What a two-helix minibinder needs to grip UviB-like protein

A lysine on a helical stretch of UviB-like protein stands out among its greasy neighbors, offering the starting 94-residue minibinder a charge to pair with and a carbon chain to lean against. The structures here are modeled, so every effect on binding is a prediction rather than a measurement.

Target sequence: MDEMIRAALSQGLGYGMFACLLVYVLRTTGIREANYQNLLDKMTDKFNIVEDIKEDVKEIKREIERK

Starting binder: NDDDEEVDERIQEAADTVSRRIDIAIAGFYEQIREIRRLGRAAIEEGASEETREAIVSLLENAFTSLLVKVGVPLAYLADSIQEILEEAEEEND

Predicted starting complex, target first:
């Protein structure tokens, strides 16, 4: 359980590192703008879904906890 | 030109593969949530103890932690794959 909690705390850093690495790589390689924007949009959609899920988890937690 | 299109296609294919893995992880998480909410509703209806409710919340937190790992690992793999694809293209031009 402690290892899973530690992993959860570091996942925000993992997402940030991926975003920075992706932007860095795309800027330095000359990948066409349309392809890079499509990749970035697709991955941004996943981040937004995970953030929505995070909020849903908080709400479900409140529902299960009394008052 | 043609090499650039091949690189773009390899990167897009890697991104599509990772996207499908993340979608599967998200779908699996919603299945877990459906069951955890059922347990939570039953616990509330039965007047379950605070300890029982905390155990159900722990199941929820563990499921979310598992989701974060199942999303984060493929994303790290994608970043590494993109770097490898670009490095291979650089070597080919030498």
């Amino acid at each position: 359980m402690d290892e899973m909690i530690r992993a959860a705390l570091s996942q925000g850093l993992g997402y940030g590192m991926f975003a920075c690495l992706l932007v860095y790589v795309l800027r330095t390689t000359g990948i066409r703008e349309a392809n890079y924007q499509n990749l970035l949009d697709k991955m941004t959609d996943k981040f937004n879904i995970v953030e929505d899920i995070k909020e849903d988890v908080k709400e479900i937690k409140r529902e299960i906890e009394r008052k | 030109n043609d090499d650039d299109e091949e690189v773009d296609e390899r990167i897009q294919e890697a991104a599509d593969t990772v996207s499908r893995r993340i979608d599967i992880a998200i779908a699996g998480f919603y299945e877990q949530i459906r069951e955890i909410r059922r347990l939570g509703r039953a616990a509330i209806e039965e007047g379950a103890s605070e300890e029982t409710r905390e155990a159900i919340v722990s199941l929820l937190e563990n499921a979310f932690t598992s989701l974060l790992v199942k999303v984060g690992v493929p994303l790290a793999y994608l970043a590494d794959s993109i770097q490898e694809i670009l490095e291979e293209a650089e070597e080919e031009n030498d």

Changes always refer to the binder. Each trial is compared with the parent sequence, the best design up to that point.

1. What does I22M+L86I do? It ranks about the same, and the parent sequence stays. On the first helix, M22 rests against target K46 as isoleucine did. On the second, I86 keeps target T29 and trades V25 for I31. These similarly sized hydrophobic side chains seem to do equivalent work.

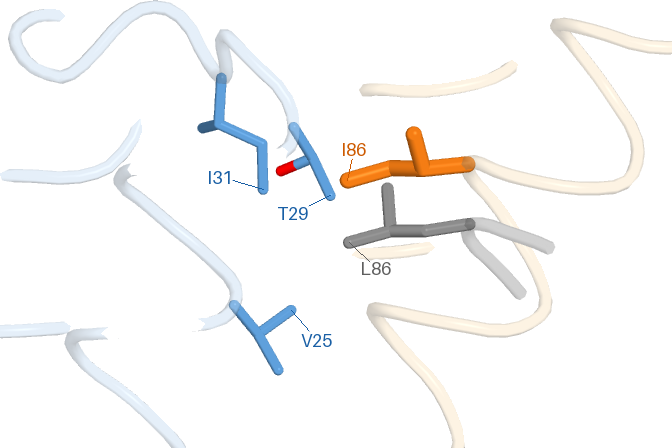
L86I near target V25, T29 and I31, with the old side chain gray, the new one orange and target residues blue. The close-ups each come from a single predicted structure, whose polar contacts are dashed; the description keeps to bonds found in a majority of the models.

2. How does R53T+T65I fare? It ranks worse and is dropped. On the second helix, R53 hydrogen-bonds to the backbone of target I64, while the shorter threonine merely touches that residue. I65 loses threonine's contact with target M4. These losses may outweigh removing a positive charge from beside target R66.

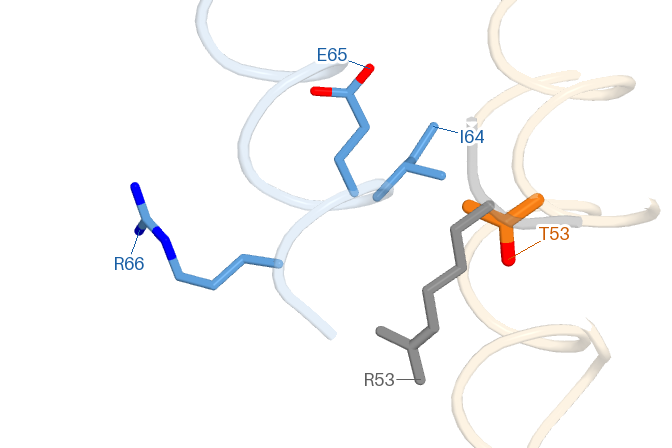
R53T with target I64, E65 and R66.

3. What comes of A15G+L75S? A predicted gain, making this the parent sequence. Position 15 only grazes the target before and after. S75 keeps target F47 but gives up leucine's contacts with Y15 and F18, while binder I22 gains target M43 and binder V71 gains F47. Smaller side chains may let the helices settle closer, though neither change is tested alone.

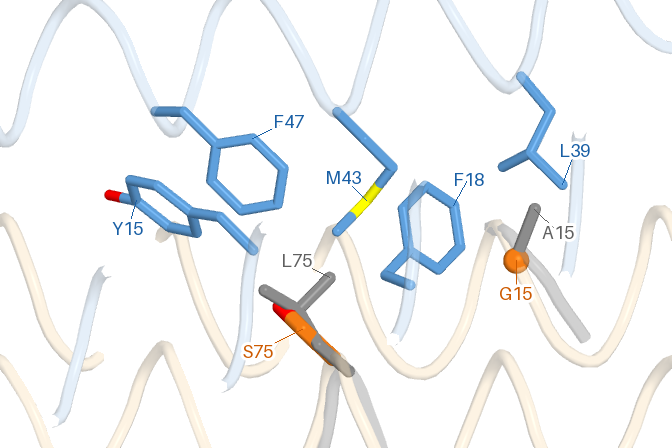
L75S and A15G among target Y15, F18, L39, M43 and F47.

4. How does D16E+I22Y+L78I compare? It ranks far worse and is discarded. In the parent sequence, D16 pairs with target K42, I22 lies against M43 and K46, and L78 also meets M43. The variant has no reliable modeled placement, so crowding by the tyrosine is only a guess.

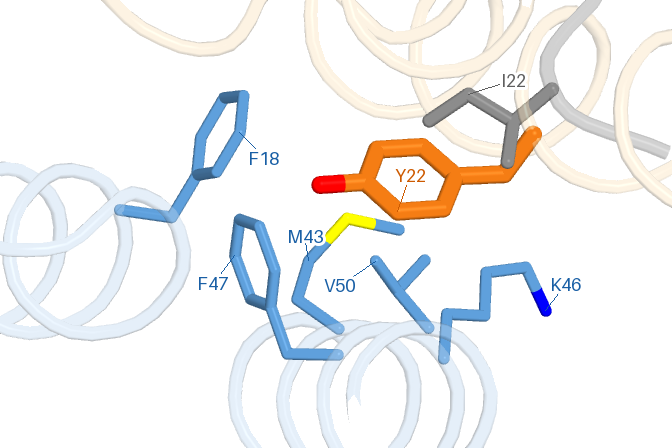
I22Y with target F18, M43, K46, F47 and V50.

5. What follows from R37M+V71I? A predicted loss, so neither is kept. M37 still touches target I60 but cannot form arginine's salt bridge with E63. I71 leaves target F47 and V50 for L13 as the binder shifts. Either the missing charge or the added bulk could be responsible.

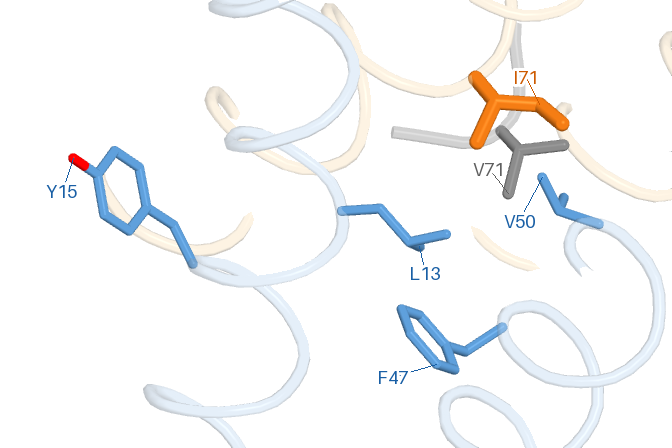
V71I with target L13, Y15, F47 and V50.

6. Where does S19I+A79L+L86N rank? Better, and it becomes the parent sequence. I19 exchanges serine's hydrogen bond to target K46 for nonpolar contact with K42, M43 and K46. L79 fills in against target F18, L21 and L22, where alanine only skimmed the surface. N86 meets target T29, whereas leucine had only faint contacts. Greater hydrophobic burial is a plausible cause, but the binder also shifts and the credit cannot be divided.

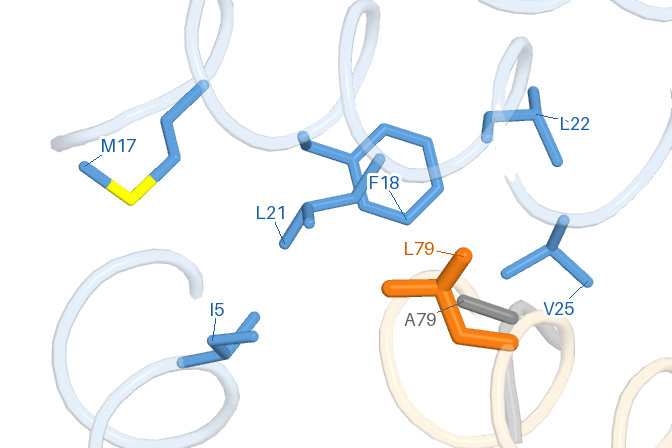
A79L among target I5, M17, F18, L21, L22 and V25.

7. What is the effect of V18I+L60E? A large predicted loss, and the pair is dropped. The parent sequence sets V18 against target M43 and L60 against target V57, I60 and K61. No dependable pose emerges for the variant. Burying a glutamate's charge in that greasy patch is the likelier problem.

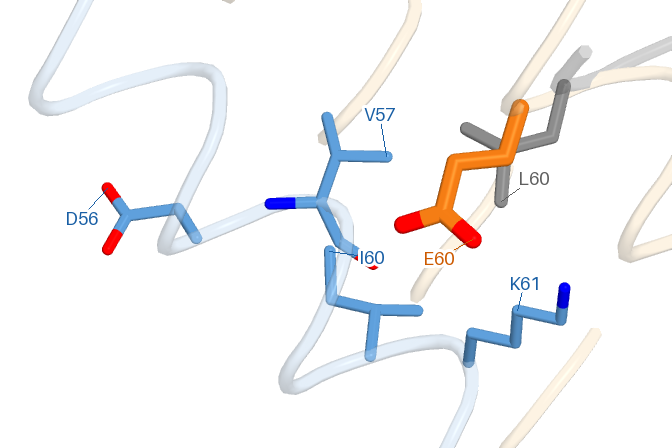
L60E with target D56, V57, I60 and K61.

8. How does L68S+V71F turn out? It ranks far worse and is set aside. S68 loses leucine's hold on target Q11 and G12. F71 keeps target F47 and V50 and adds K46, but binder S75 loses F47. The ring may be too large for this spot just as a neighboring support disappears.

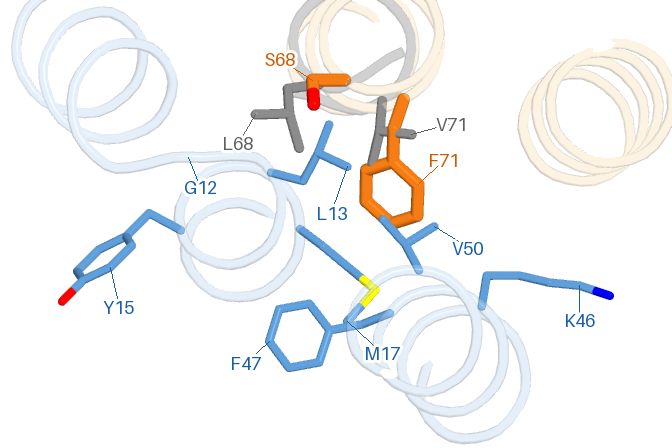
V71F and L68S with target G12, L13, Y15, M17, K46, F47 and V50.

9. What happens with L67F+L78K? The result is a predicted loss, and the parent sequence stands. F67 adds target V50 to leucine's contact with I53, but K78 abandons target L39 and M43, and the binder shifts. A charged lysine probably suits those nonpolar partners poorly.

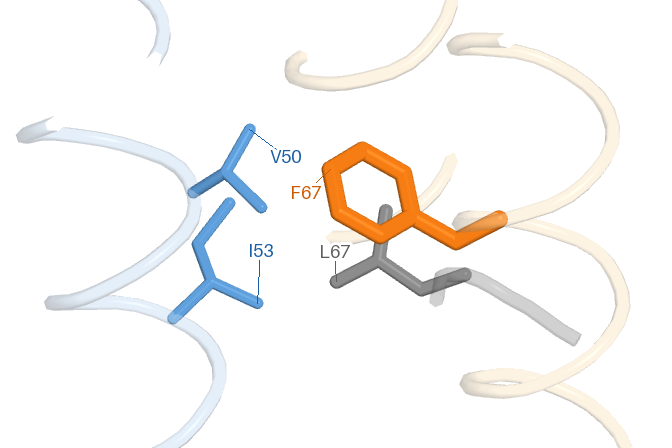
L67F beside target V50 and I53, with the old binder laid onto the new pose.

10. What about G40L+L67F+D80F? It ranks worse and is not kept. L40 makes fuller contact with target I64 than glycine did, and F67 again spans V50 and I53. F80 finds no lasting partner, where aspartate brushed target D2. Contacts with target G12, F47 and K61 fade elsewhere, so the added bulk may disturb the fit.

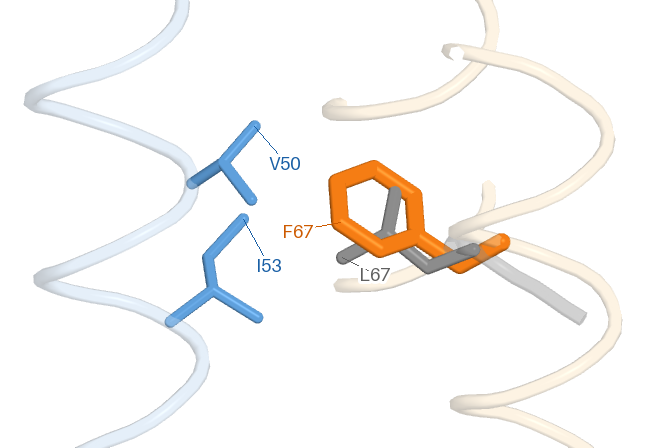
L67F with target V50 and I53.

11. How does Y30F+L78Y perform? It ranks worse, leaving the parent sequence in place. F30 touches target I53 as tyrosine did. Y78 adds target L22 to L39 and M43, but binder I22 loses M43 and binder I19 loses K46. The larger ring may push the first helix away.

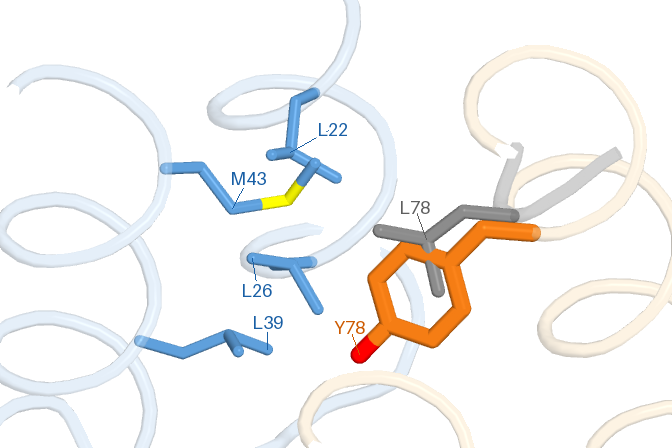
L78Y among target L22, L26, L39 and M43.

12. What does F64W+Q83Y bring? A predicted loss, and both are dropped. W64 retains phenylalanine's contacts with target I53, K54 and V57 and adds V50, while Y83 loses glutamine's contact with V25. Binder L68 and S75 also lose their partners, perhaps because the bigger rings reseat the second helix.

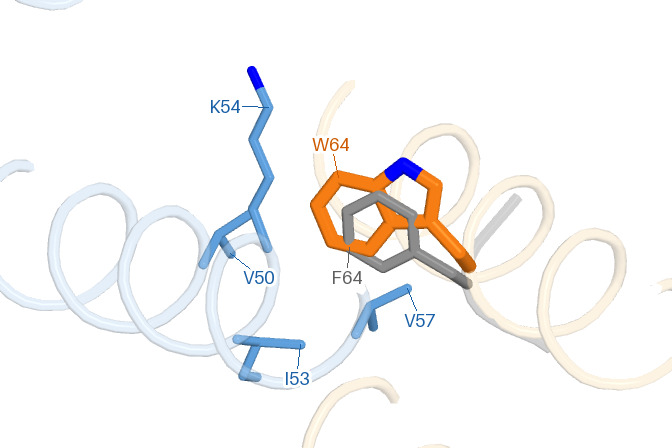
F64W with target V50, I53, K54 and V57.

13. How does F64A+L79I come out? It ranks worse and is not carried forward. A64 hardly reaches target V57 and leaves I53 and K54 behind. Since I79 preserves leucine's contacts with target F18, L21 and L22, the gap left by the phenylalanine is the more probable cause.

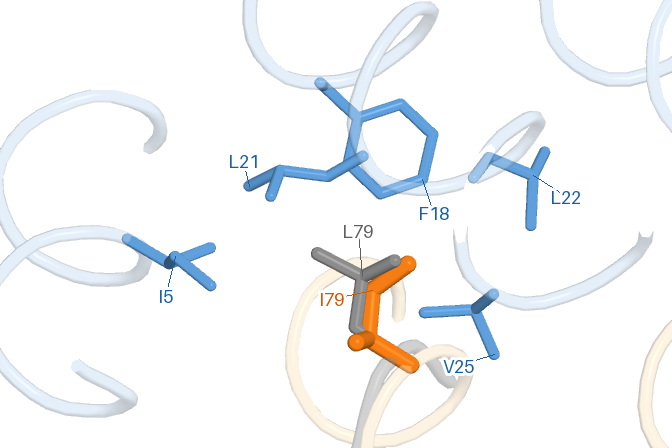
L79I among target I5, F18, L21, L22 and V25.

14. What results from D16W+V57S+G72M? Here the outcome is a predicted loss, so the parent sequence remains. W16 lies against target N38 and K42, and M72 reaches Y15, where the old residues scarcely touched the target. Binder S57 hydrogen-bonds to target E65 but surrenders valine's contacts with K61 and I64. That lost nonpolar cover may matter more than the additions.

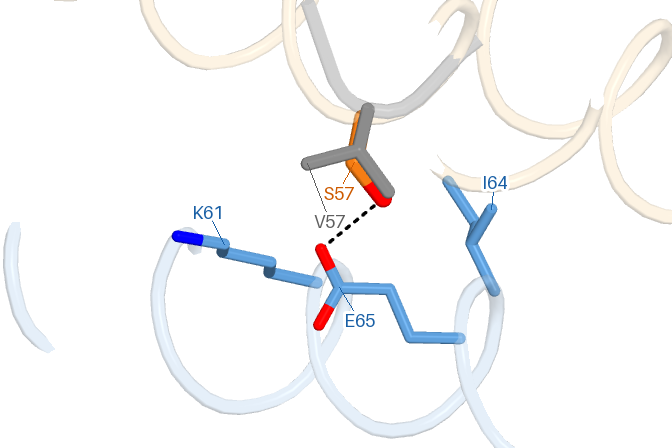
V57S with target K61, I64 and E65.

15. Where does D23Q+L68S land? It ranks worse and is discarded. Q23 reduces the salt bridge with target K46 to a hydrogen bond, and S68 leaves target Q11 and G12, only brushing L9 and S10. Both plausibly cost something. The loss is smaller than in trial 8, hinting that V71F adds to the damage there.

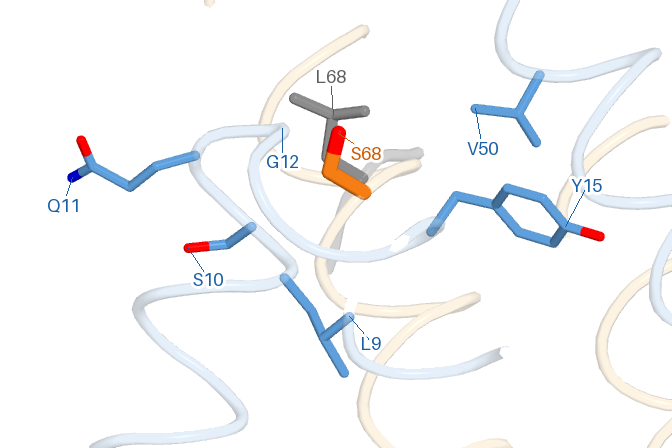
L68S with target L9, S10, Q11, G12, Y15 and V50.

16. What does V18I+F29Y+R37Y yield? A predicted loss, with nothing kept. I18 loses target M43, and Y29 holds target I53 but lets go of V57. Y37 stays against target I60, replacing the salt bridge to E63 with a hydrogen bond. The design still has a pose despite V18I, which points toward L60E as the main trouble in trial 7.

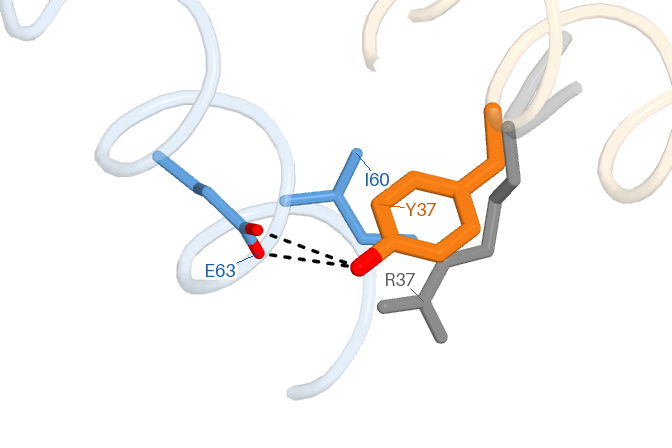
R37Y with target I60 and E63.

17. How does I19V+L68Y+V71I measure up? It ranks worse, and the parent sequence holds. The shorter V19 keeps target K42 but loses M43 and K46. Y68 keeps target G12 and trades Q11 for V50, while I71 keeps F47 and loses V50. These hydrophobic sites appear sensitive to side-chain size and shape.

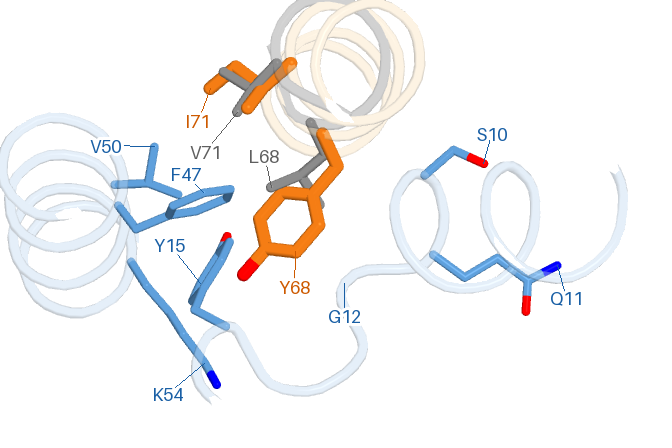
L68Y and V71I with target S10, Q11, G12, Y15, F47, V50 and K54.

18. What is the outcome of D8A+Y30K? It ranks better and becomes the parent sequence. A8 gives up a hydrogen bond to target N35 but nestles against I31 and N35. K30 drops tyrosine's contact with target I53. Elsewhere, binder V7, I11 and L79 gain target I31, L26 and V25, respectively. Removing a charge beside I31 may help this end settle, though the contacts do not explain what K30 contributes.

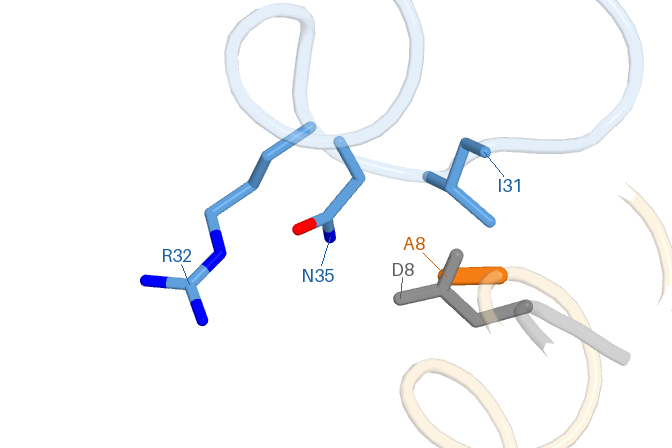
D8A with target I31, R32 and N35.

19. How does L60N+V73T+L78F rank? Far worse, and it is dropped. N60 hydrogen-bonds to the backbone of target V57 and still touches I60, but loses K61. T73 loosens valine's contact with target R6. F78 adds target L22 while binder I22 loses M43, as with tyrosine in trial 11. Together with trial 7, this suggests that binder position 60 needs a nonpolar side chain.

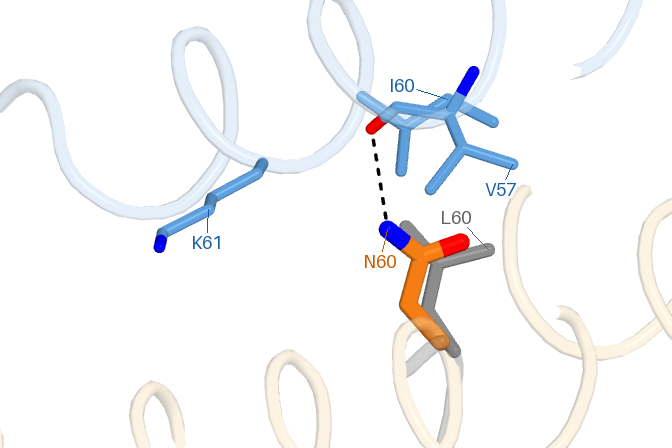
L60N with target V57, I60 and K61.

The best design overall comes from trial 18. It carries D8A+A15G+S19I+Y30K+L75S+A79L+N86 in place of L86, ranks far better than the start and has a confidently predicted interface.

Final binder: NDDDEEVAERIQEAGDTVIRRIDIAIAGFKEQIREIRRLGRAAIEEGASEETREAIVSLLENAFTSLLVKVGVPSAYLLDSIQEINEEAEEEND

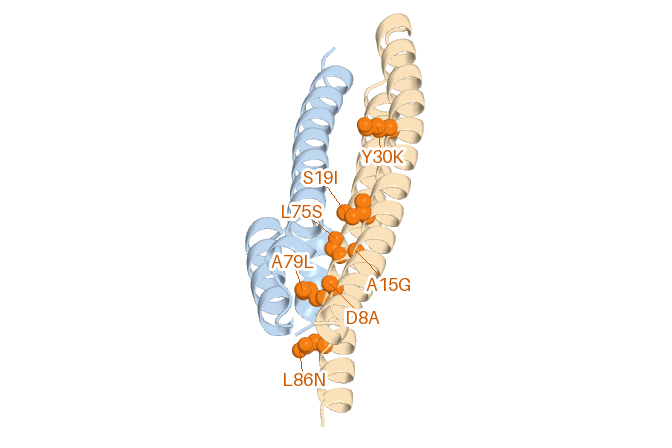
The final complex, with the target pale blue, the binder pale orange and side chains that differ from the start as orange spheres.

Against this target, the predictions favor a long, closely fitted hydrophobic face, although changes tested in groups leave individual roles uncertain. Binder L60 and F64, flanked by F29 and V57, cover the target stretch from I53 to I64. Binder V18, I19, I22 and L78 gather around target M43. Binder L79 sits against target F18, L21 and L22, L68 against Q11 and G12, and V71 against F47 and V50. Small residues appear to suit binder positions 8, 15 and 75, and the favored charge pairs include binder D23 with target K46 and binder R37 with target E63.

The predictions argue against polar or charged side chains at binder positions 60, 68 and 78, against shrinking I19 or F64, and against larger aromatic rings at 64, 67, 71 and 78, whose extra contacts come with losses elsewhere.